Biochemist: The target is archaeal elongation factor 1-beta.

Target sequence: MGEVLVTYKIMPEGVETDLDGLLSKIKEKINVERIEKEPIAFGLVALKVSVRVEDAGRATEEIEKFLSELTEVGSVEVVEMTRLL

Starting antibody Fv: VH: DVQLQESGPSLVKPSQTLSLTCSVTGDSVTNGFWSWIRKFPGNRLEYMGYVHYSGSTNYNPSLKSRISITRDTSKNQYYLDLNSVTTEDTATYYCANGDDNYWGQGTLVTVSA VL: DIVLTQSPATLSVTPGNSVSLSCRASQSVIFLLHWYQQKSHESPRLLIKYADTRVSGIPSRFRGRGRGTRFRLSINSVETEDFGMYFCQQFNSNDITFGGGTKLEIK

All structures and binding changes here are computational predictions, not measurements.

Round one is VH Tyr50Phe, numbering each chain sequentially. How does it fare?

Structural biologist: It is predicted to be harmful. In the parent sequence, our best design so far, this CDR-H2 tyrosine rests against target Arg58. Phenylalanine keeps the ring and drops only the hydroxyl, yet the variant has no reliable binding pose. The packing contact alone doesn't explain that.

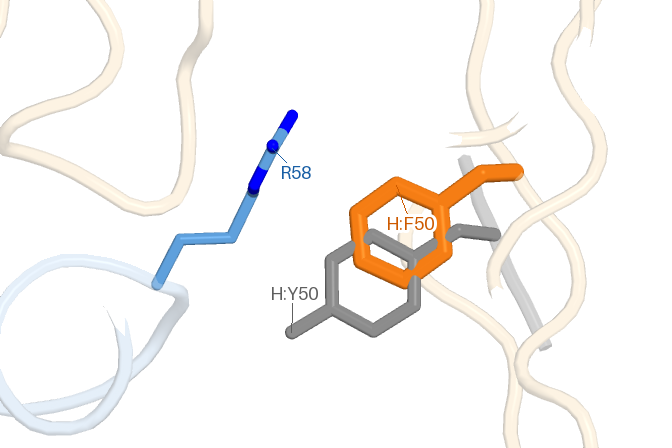
VH Tyr50Phe beside target Arg58, with the old side chain gray, the new one orange and the target blue. The close-ups each come from a single predicted structure, whose polar contacts are dashed; the text goes by what most predictions agree on, which may be fewer bonds.

Biochemist: What about VL Phe31Tyr?

Structural biologist: That is predicted to be very harmful. VL Phe31, in CDR-L1, lies against target Lys29, Ile30, Ile63 and Phe66, a largely nonpolar patch. The variant can't be placed with confidence, but I'd infer that an added hydroxyl is either crowded there or costly to take out of water.

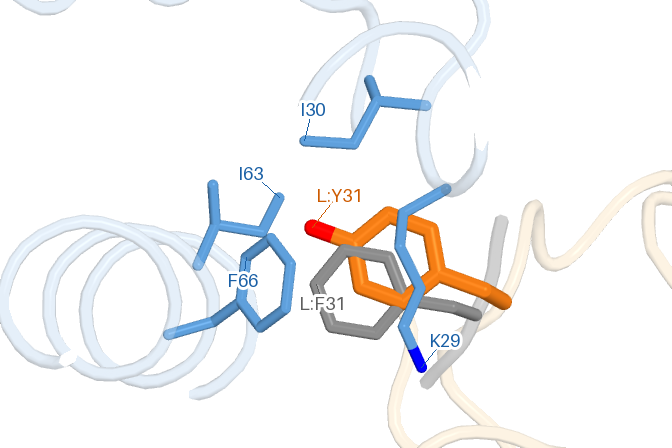
VL Phe31Tyr laid onto the parent's pose, with target Lys29, Ile30, Ile63 and Phe66.

Biochemist: Round three combines VL Leu32Met + Asn92Ile + Asn94Gln.

Structural biologist: Together they are predicted to be harmful. VL Leu32 touches Ala59 and Ile63 on a target helix. In CDR-L3, Asn92 hydrogen-bonds to the backbone of target Glu54, while Asn94 meets target Asp55 through packing and a backbone hydrogen bond. Any of these could be disturbed, but the new contacts are uncertain and no single mutation can be blamed.

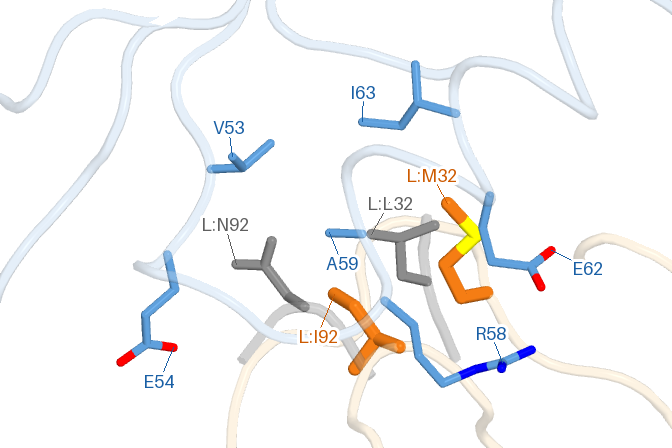
VL Leu32Met + Asn92Ile near target Val53, Glu54, Ala59 and Ile63.

Biochemist: And VL Ile30Ser + Thr53Tyr + Asn94Ile?

Structural biologist: Strongly harmful, by the prediction. VL Ile30 sits against target Ile30 and Val53, VL Thr53 only grazes target Lys29, and VL Asn94 contacts target Asp55. Serine gives up nonpolar surface, tyrosine adds bulk, and isoleucine puts a greasy group by an acid. No dependable pose emerges, and the three effects can't be separated.

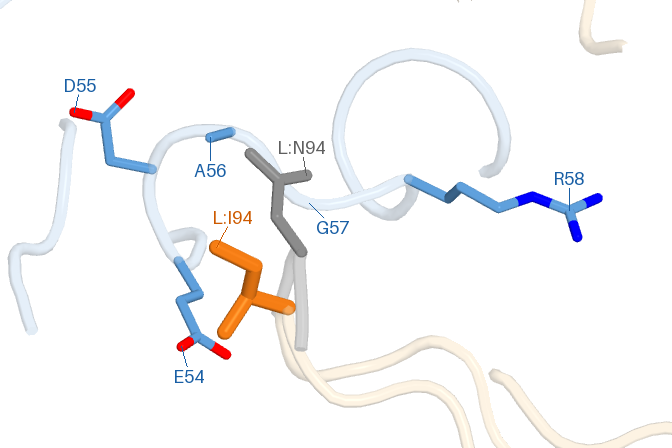
VL Asn94Ile beside the target stretch from Glu54 to Arg58.

Biochemist: What does VL Leu32Met do by itself?

Structural biologist: It is predicted to be very harmful, more so than the triple that contained it. Where methionine would settle is unclear. It is hydrophobic too, but longer and more flexible, so leucine's branched shape may be what suits target Ala59 and Ile63.

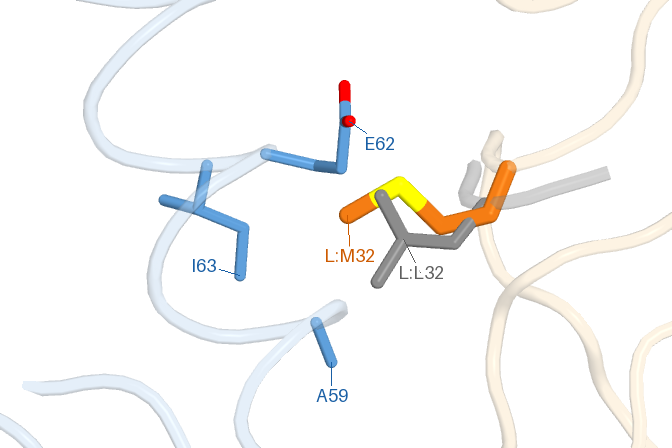
VL Leu32Met with target Ala59, Glu62 and Ile63.

Biochemist: Round six is VL Ile96His.

Structural biologist: This mutation is predicted to be helpful, and it joins the parent sequence. Both the old and new CDR-L3 residues lean on target Arg58, so the gain doesn't come from a new partner. A flat, polar imidazole may complement arginine's guanidinium group better than an aliphatic side chain does.

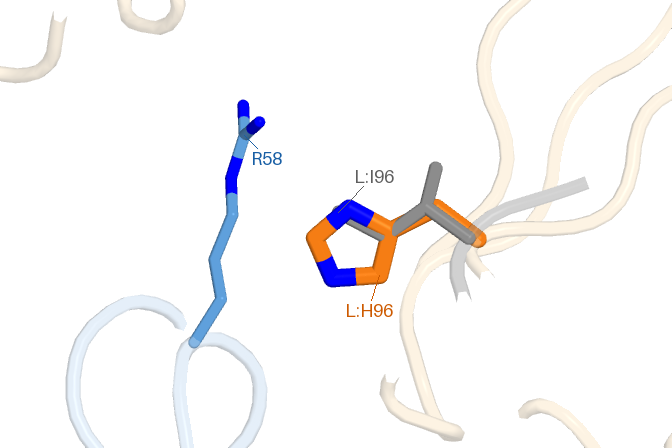
VL Ile96His next to target Arg58.

Biochemist: How about VH Gly98Leu + VL Leu32Val + VL Ser93Gly?

Structural biologist: The set is predicted to be severely harmful. VH Gly98, in CDR-H3, just brushes target Arg58, and leucine might crowd that spot. Valine shortens the reach of VL position 32 toward target Ala59 and Ile63, and glycine removes the VL Ser93 side chain beside target Glu54. The resulting complex is too uncertain to interpret, and any of the three could contribute.

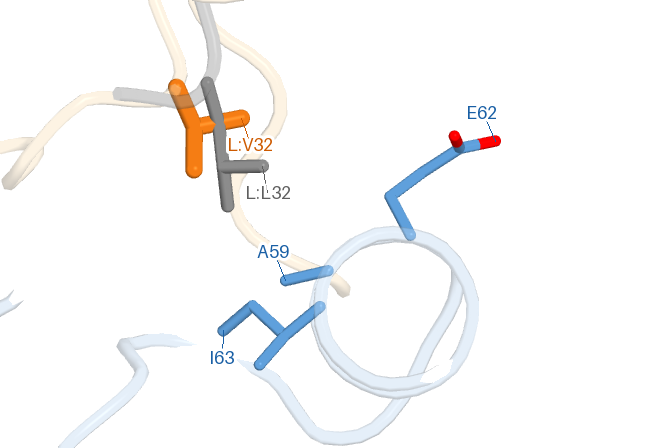
VL Leu32Val superimposed on the parent's pose, with target Ala59, Glu62 and Ile63.

Biochemist: What happens with VL Asn94Asp?

Structural biologist: A very harmful effect is predicted. The asparagine lies against target Asp55 and makes a backbone hydrogen bond with it. Aspartate has nearly the same shape but a negative charge, so repulsion is a plausible cause, though there is no trustworthy pose to confirm it.

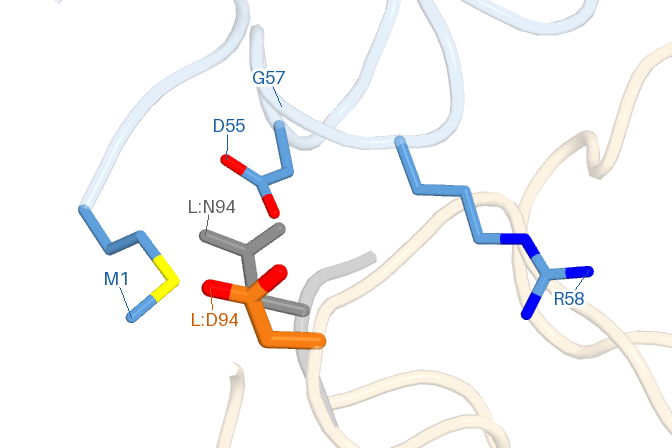
VL Asn94Asp among target Met1, Asp55, Gly57 and Arg58.

Biochemist: And its neighbor, VL Ser93Tyr?

Structural biologist: That one is predicted to be harmful. Tyrosine still touches target Glu54, as serine does, but contacts disappear elsewhere. VL Asn92 loses its hydrogen bonds to the backbone of target Glu54 and Asp55, and VL Tyr50 no longer packs against target Glu62. Accommodating the large ring probably shifts CDR-L3 against the target loop.

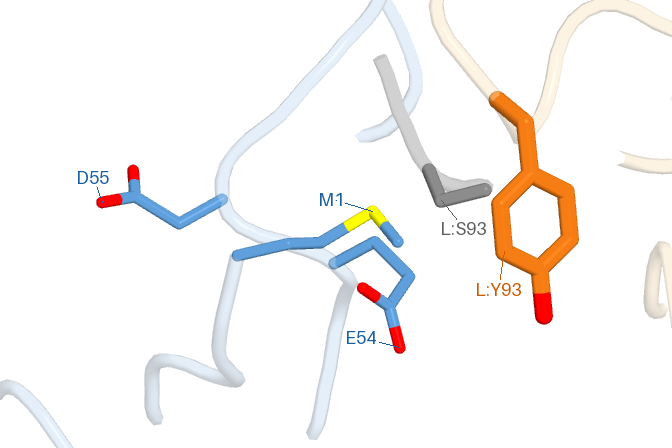
VL Ser93Tyr with target Met1, Glu54 and Asp55.

Biochemist: Round ten brings VH Tyr50Ser + VL Tyr50Thr + VL Ser93Ala.

Structural biologist: The combination is predicted to be helpful, so all three enter the parent sequence alongside VL His96. Going into this round, VH Tyr50 packs against target Arg58 and hydrogen-bonds to its backbone, whereas serine makes no lasting contact. VL Tyr50, in CDR-L2, has hydrogen bonds with target Lys29 and Glu62, which threonine only skims. VL Ala93 keeps the contact with target Glu54.

Elsewhere, VL Leu32 gains packing against target Glu62, and VL Lys49 comes near the like-charged target Lys65. These contacts don't readily explain the gain. Smaller side chains may let the surfaces settle together better, but no one mutation can take the credit.

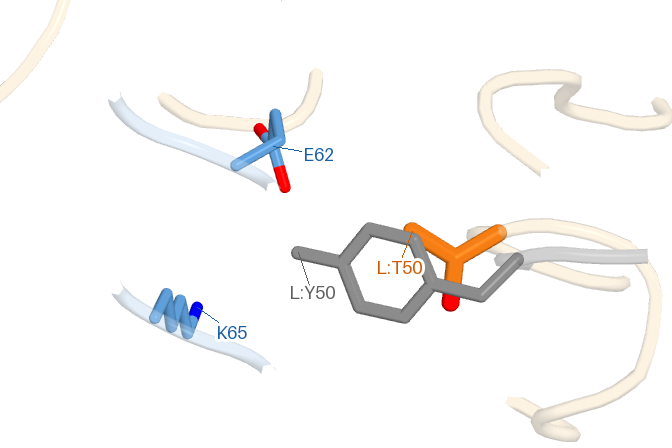
VL Tyr50Thr near target Glu62 and Lys65.

Biochemist: What comes of VL Leu32Gly + Asn92Leu + His96Phe?

Structural biologist: They are predicted to be very harmful, leaving no well-defined binding mode. Glycine removes the side chain that meets target Ala59 and Glu62. Leucine replaces an asparagine that packs against target Val53 and Glu54 and hydrogen-bonds to the target backbone. Phenylalanine offers target Arg58 a ring without histidine's nitrogens. Which loss matters most is unresolved.

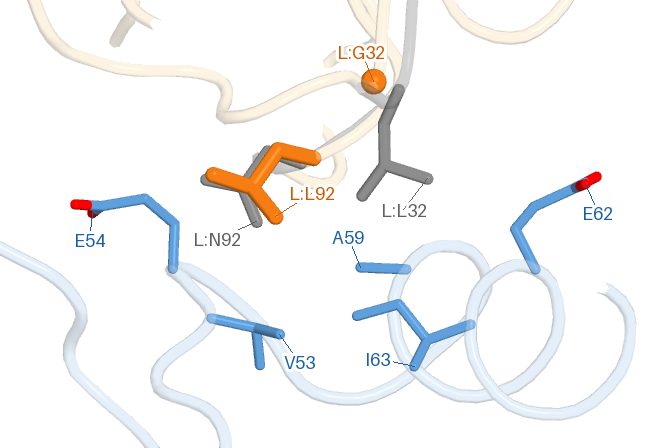
VL Leu32Gly + Asn92Leu laid onto the parent's pose, with target Val53, Glu54, Ala59, Glu62 and Ile63.

Biochemist: Next is VL Gln27Tyr + Asn92Arg + Asn94Lys.

Structural biologist: This trio is predicted to be highly harmful. VL Gln27 has only glancing contact with target Met1 and Glu54, while the two asparagines fit closely along target Val53 to Asp55. Positive charges might seem a good match for target Glu54 and Asp55, yet no convincing pose results. Long side chains may spoil the close backbone pairing, although the tyrosine could also contribute.

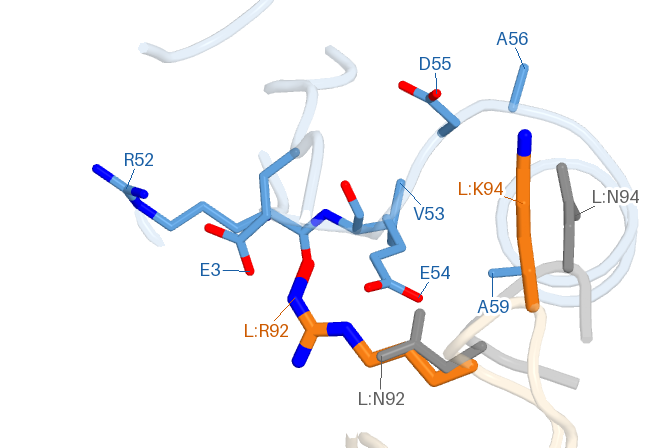
VL Asn92Arg + Asn94Lys near target Glu3, Arg52, Val53, Glu54 and Asp55.

Biochemist: How does VL Leu32Lys do?

Structural biologist: It too is predicted to be very harmful. Leucine nestles against target Ala59 and Glu62. Lysine could in principle pair with that glutamate, but its placement is uncertain. I suspect it loses leucine's fit and brings a charge into a partly nonpolar site.

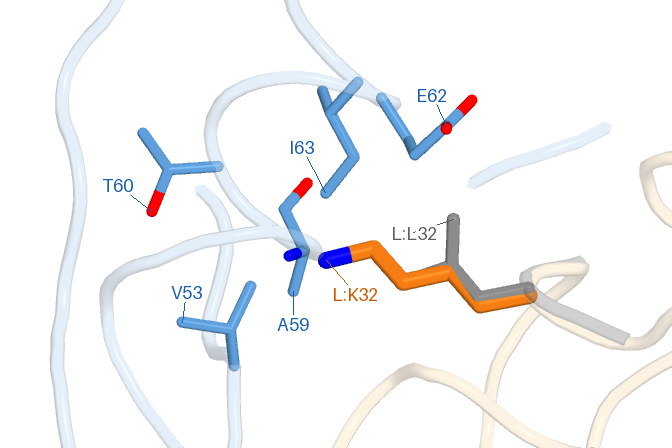
VL Leu32Lys overlaid on the parent's pose, with target Val53, Ala59, Glu62 and Ile63.

Biochemist: And VL Phe31Trp?

Structural biologist: Tryptophan is predicted to be strongly harmful. The parent's phenyl ring still covers target Lys29, Ile30, Ile63 and Phe66, whereas the variant has no clear docking arrangement. Tyrosine and tryptophan both add size and a polar group, which suggests this patch prefers a compact, wholly nonpolar ring.

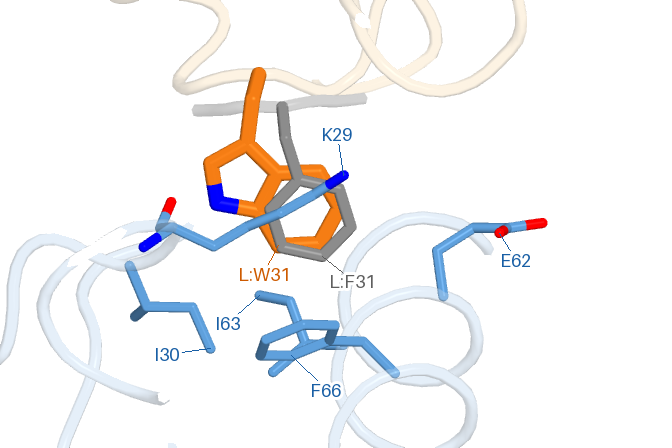
VL Phe31Trp with target Lys29, Ile30, Glu62, Ile63 and Phe66.

Biochemist: Round fifteen is VL His96Ile, restoring the starting residue.

Structural biologist: The reversal is predicted to be very harmful. Histidine rests against target Arg58, and with isoleucine the complex is no longer confidently modelled. This agrees with round six and indicates that histidine still matters after the three later mutations.

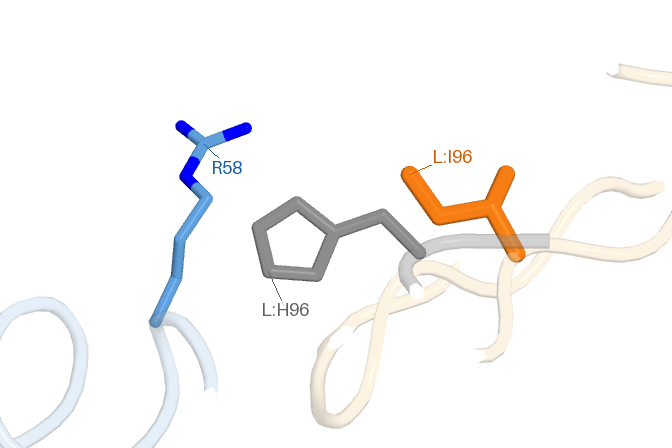
VL His96Ile beside target Arg58.

Biochemist: What about VL His96Glu?

Structural biologist: It is predicted to be harmful, though less so than isoleucine. Glutamate trades histidine's packing for a salt bridge with target Arg58. The ion pair may not repay the cost of stripping water from a carboxylate and losing the ring.

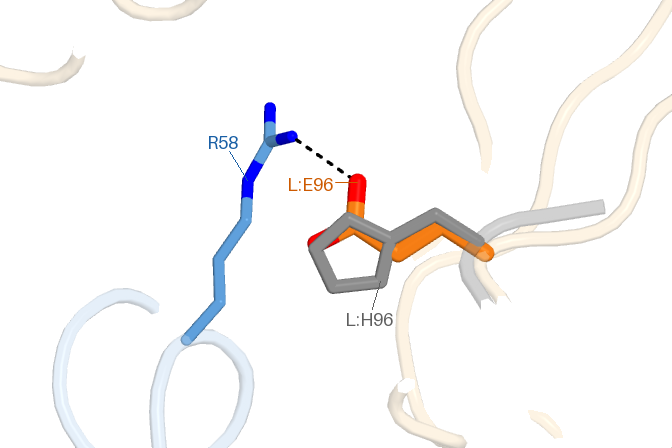
VL His96Glu with target Arg58.

Biochemist: And VL Leu32Phe?

Structural biologist: The prediction is that it is very harmful. Leucine fits against target Ala59 and Glu62, and the ring may be too bulky there, though the variant's geometry is uncertain. Taken with methionine and lysine, this points to a need for leucine's shape as well as its hydrophobicity.

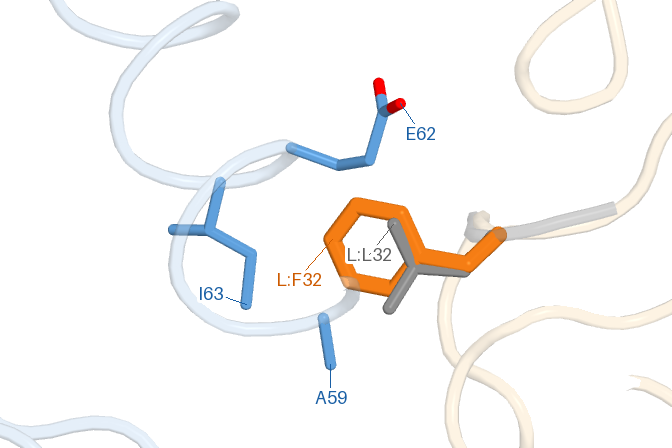
VL Leu32Phe laid onto the parent's pose, with target Ala59, Glu62 and Ile63.

Biochemist: Which design comes out best overall?

Structural biologist: The one from round ten, carrying VH Tyr50Ser + VL Tyr50Thr + VL Ser93Ala + VL Ile96His. It is predicted to bind far better than the start, with moderate confidence in its modelled interface.

Final sequence: VH: DVQLQESGPSLVKPSQTLSLTCSVTGDSVTNGFWSWIRKFPGNRLEYMGSVHYSGSTNYNPSLKSRISITRDTSKNQYYLDLNSVTTEDTATYYCANGDDNYWGQGTLVTVSA VL: DIVLTQSPATLSVTPGNSVSLSCRASQSVIFLLHWYQQKSHESPRLLIKTADTRVSGIPSRFRGRGRGTRFRLSINSVETEDFGMYFCQQFNANDHTFGGGTKLEIK

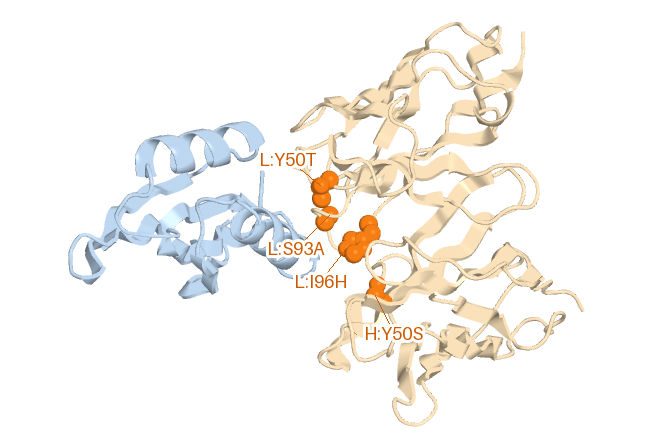
The whole final complex, target pale blue and antibody pale orange, with side chains that differ from the start as orange spheres.

Biochemist: So what does this target want from a binder?

Structural biologist: The predictions favor closely fitted nonpolar side chains in CDR-L1: Phe31 on the target patch around Ile30, Ile63 and Phe66, and Leu32 against target Ala59 and Glu62. In CDR-L3 they favor histidine at 96 against target Arg58, a small residue such as alanine at 93, and neutral asparagines at 92 and 94 along target Glu54 and Asp55, although position 92 is only varied in combinations.

Around that core, VH Asp99 forms salt bridges with target Arg58 and Lys65, VL Asp52 pairs with target Lys29, and VH Phe33 and His52 meet target Glu61, but no round tests those contacts. Neither chain appears to need its Tyr50 when both become small and polar alongside VL Ala93.

The predictions argue against larger or more polar rings at VL 31, replacing VL Leu32, bulk at VL 93 and a negative charge at VL 94. They also caution against adding a charge just because an opposite one lies nearby, since shape and backbone hydrogen bonds seem to count for more on this surface.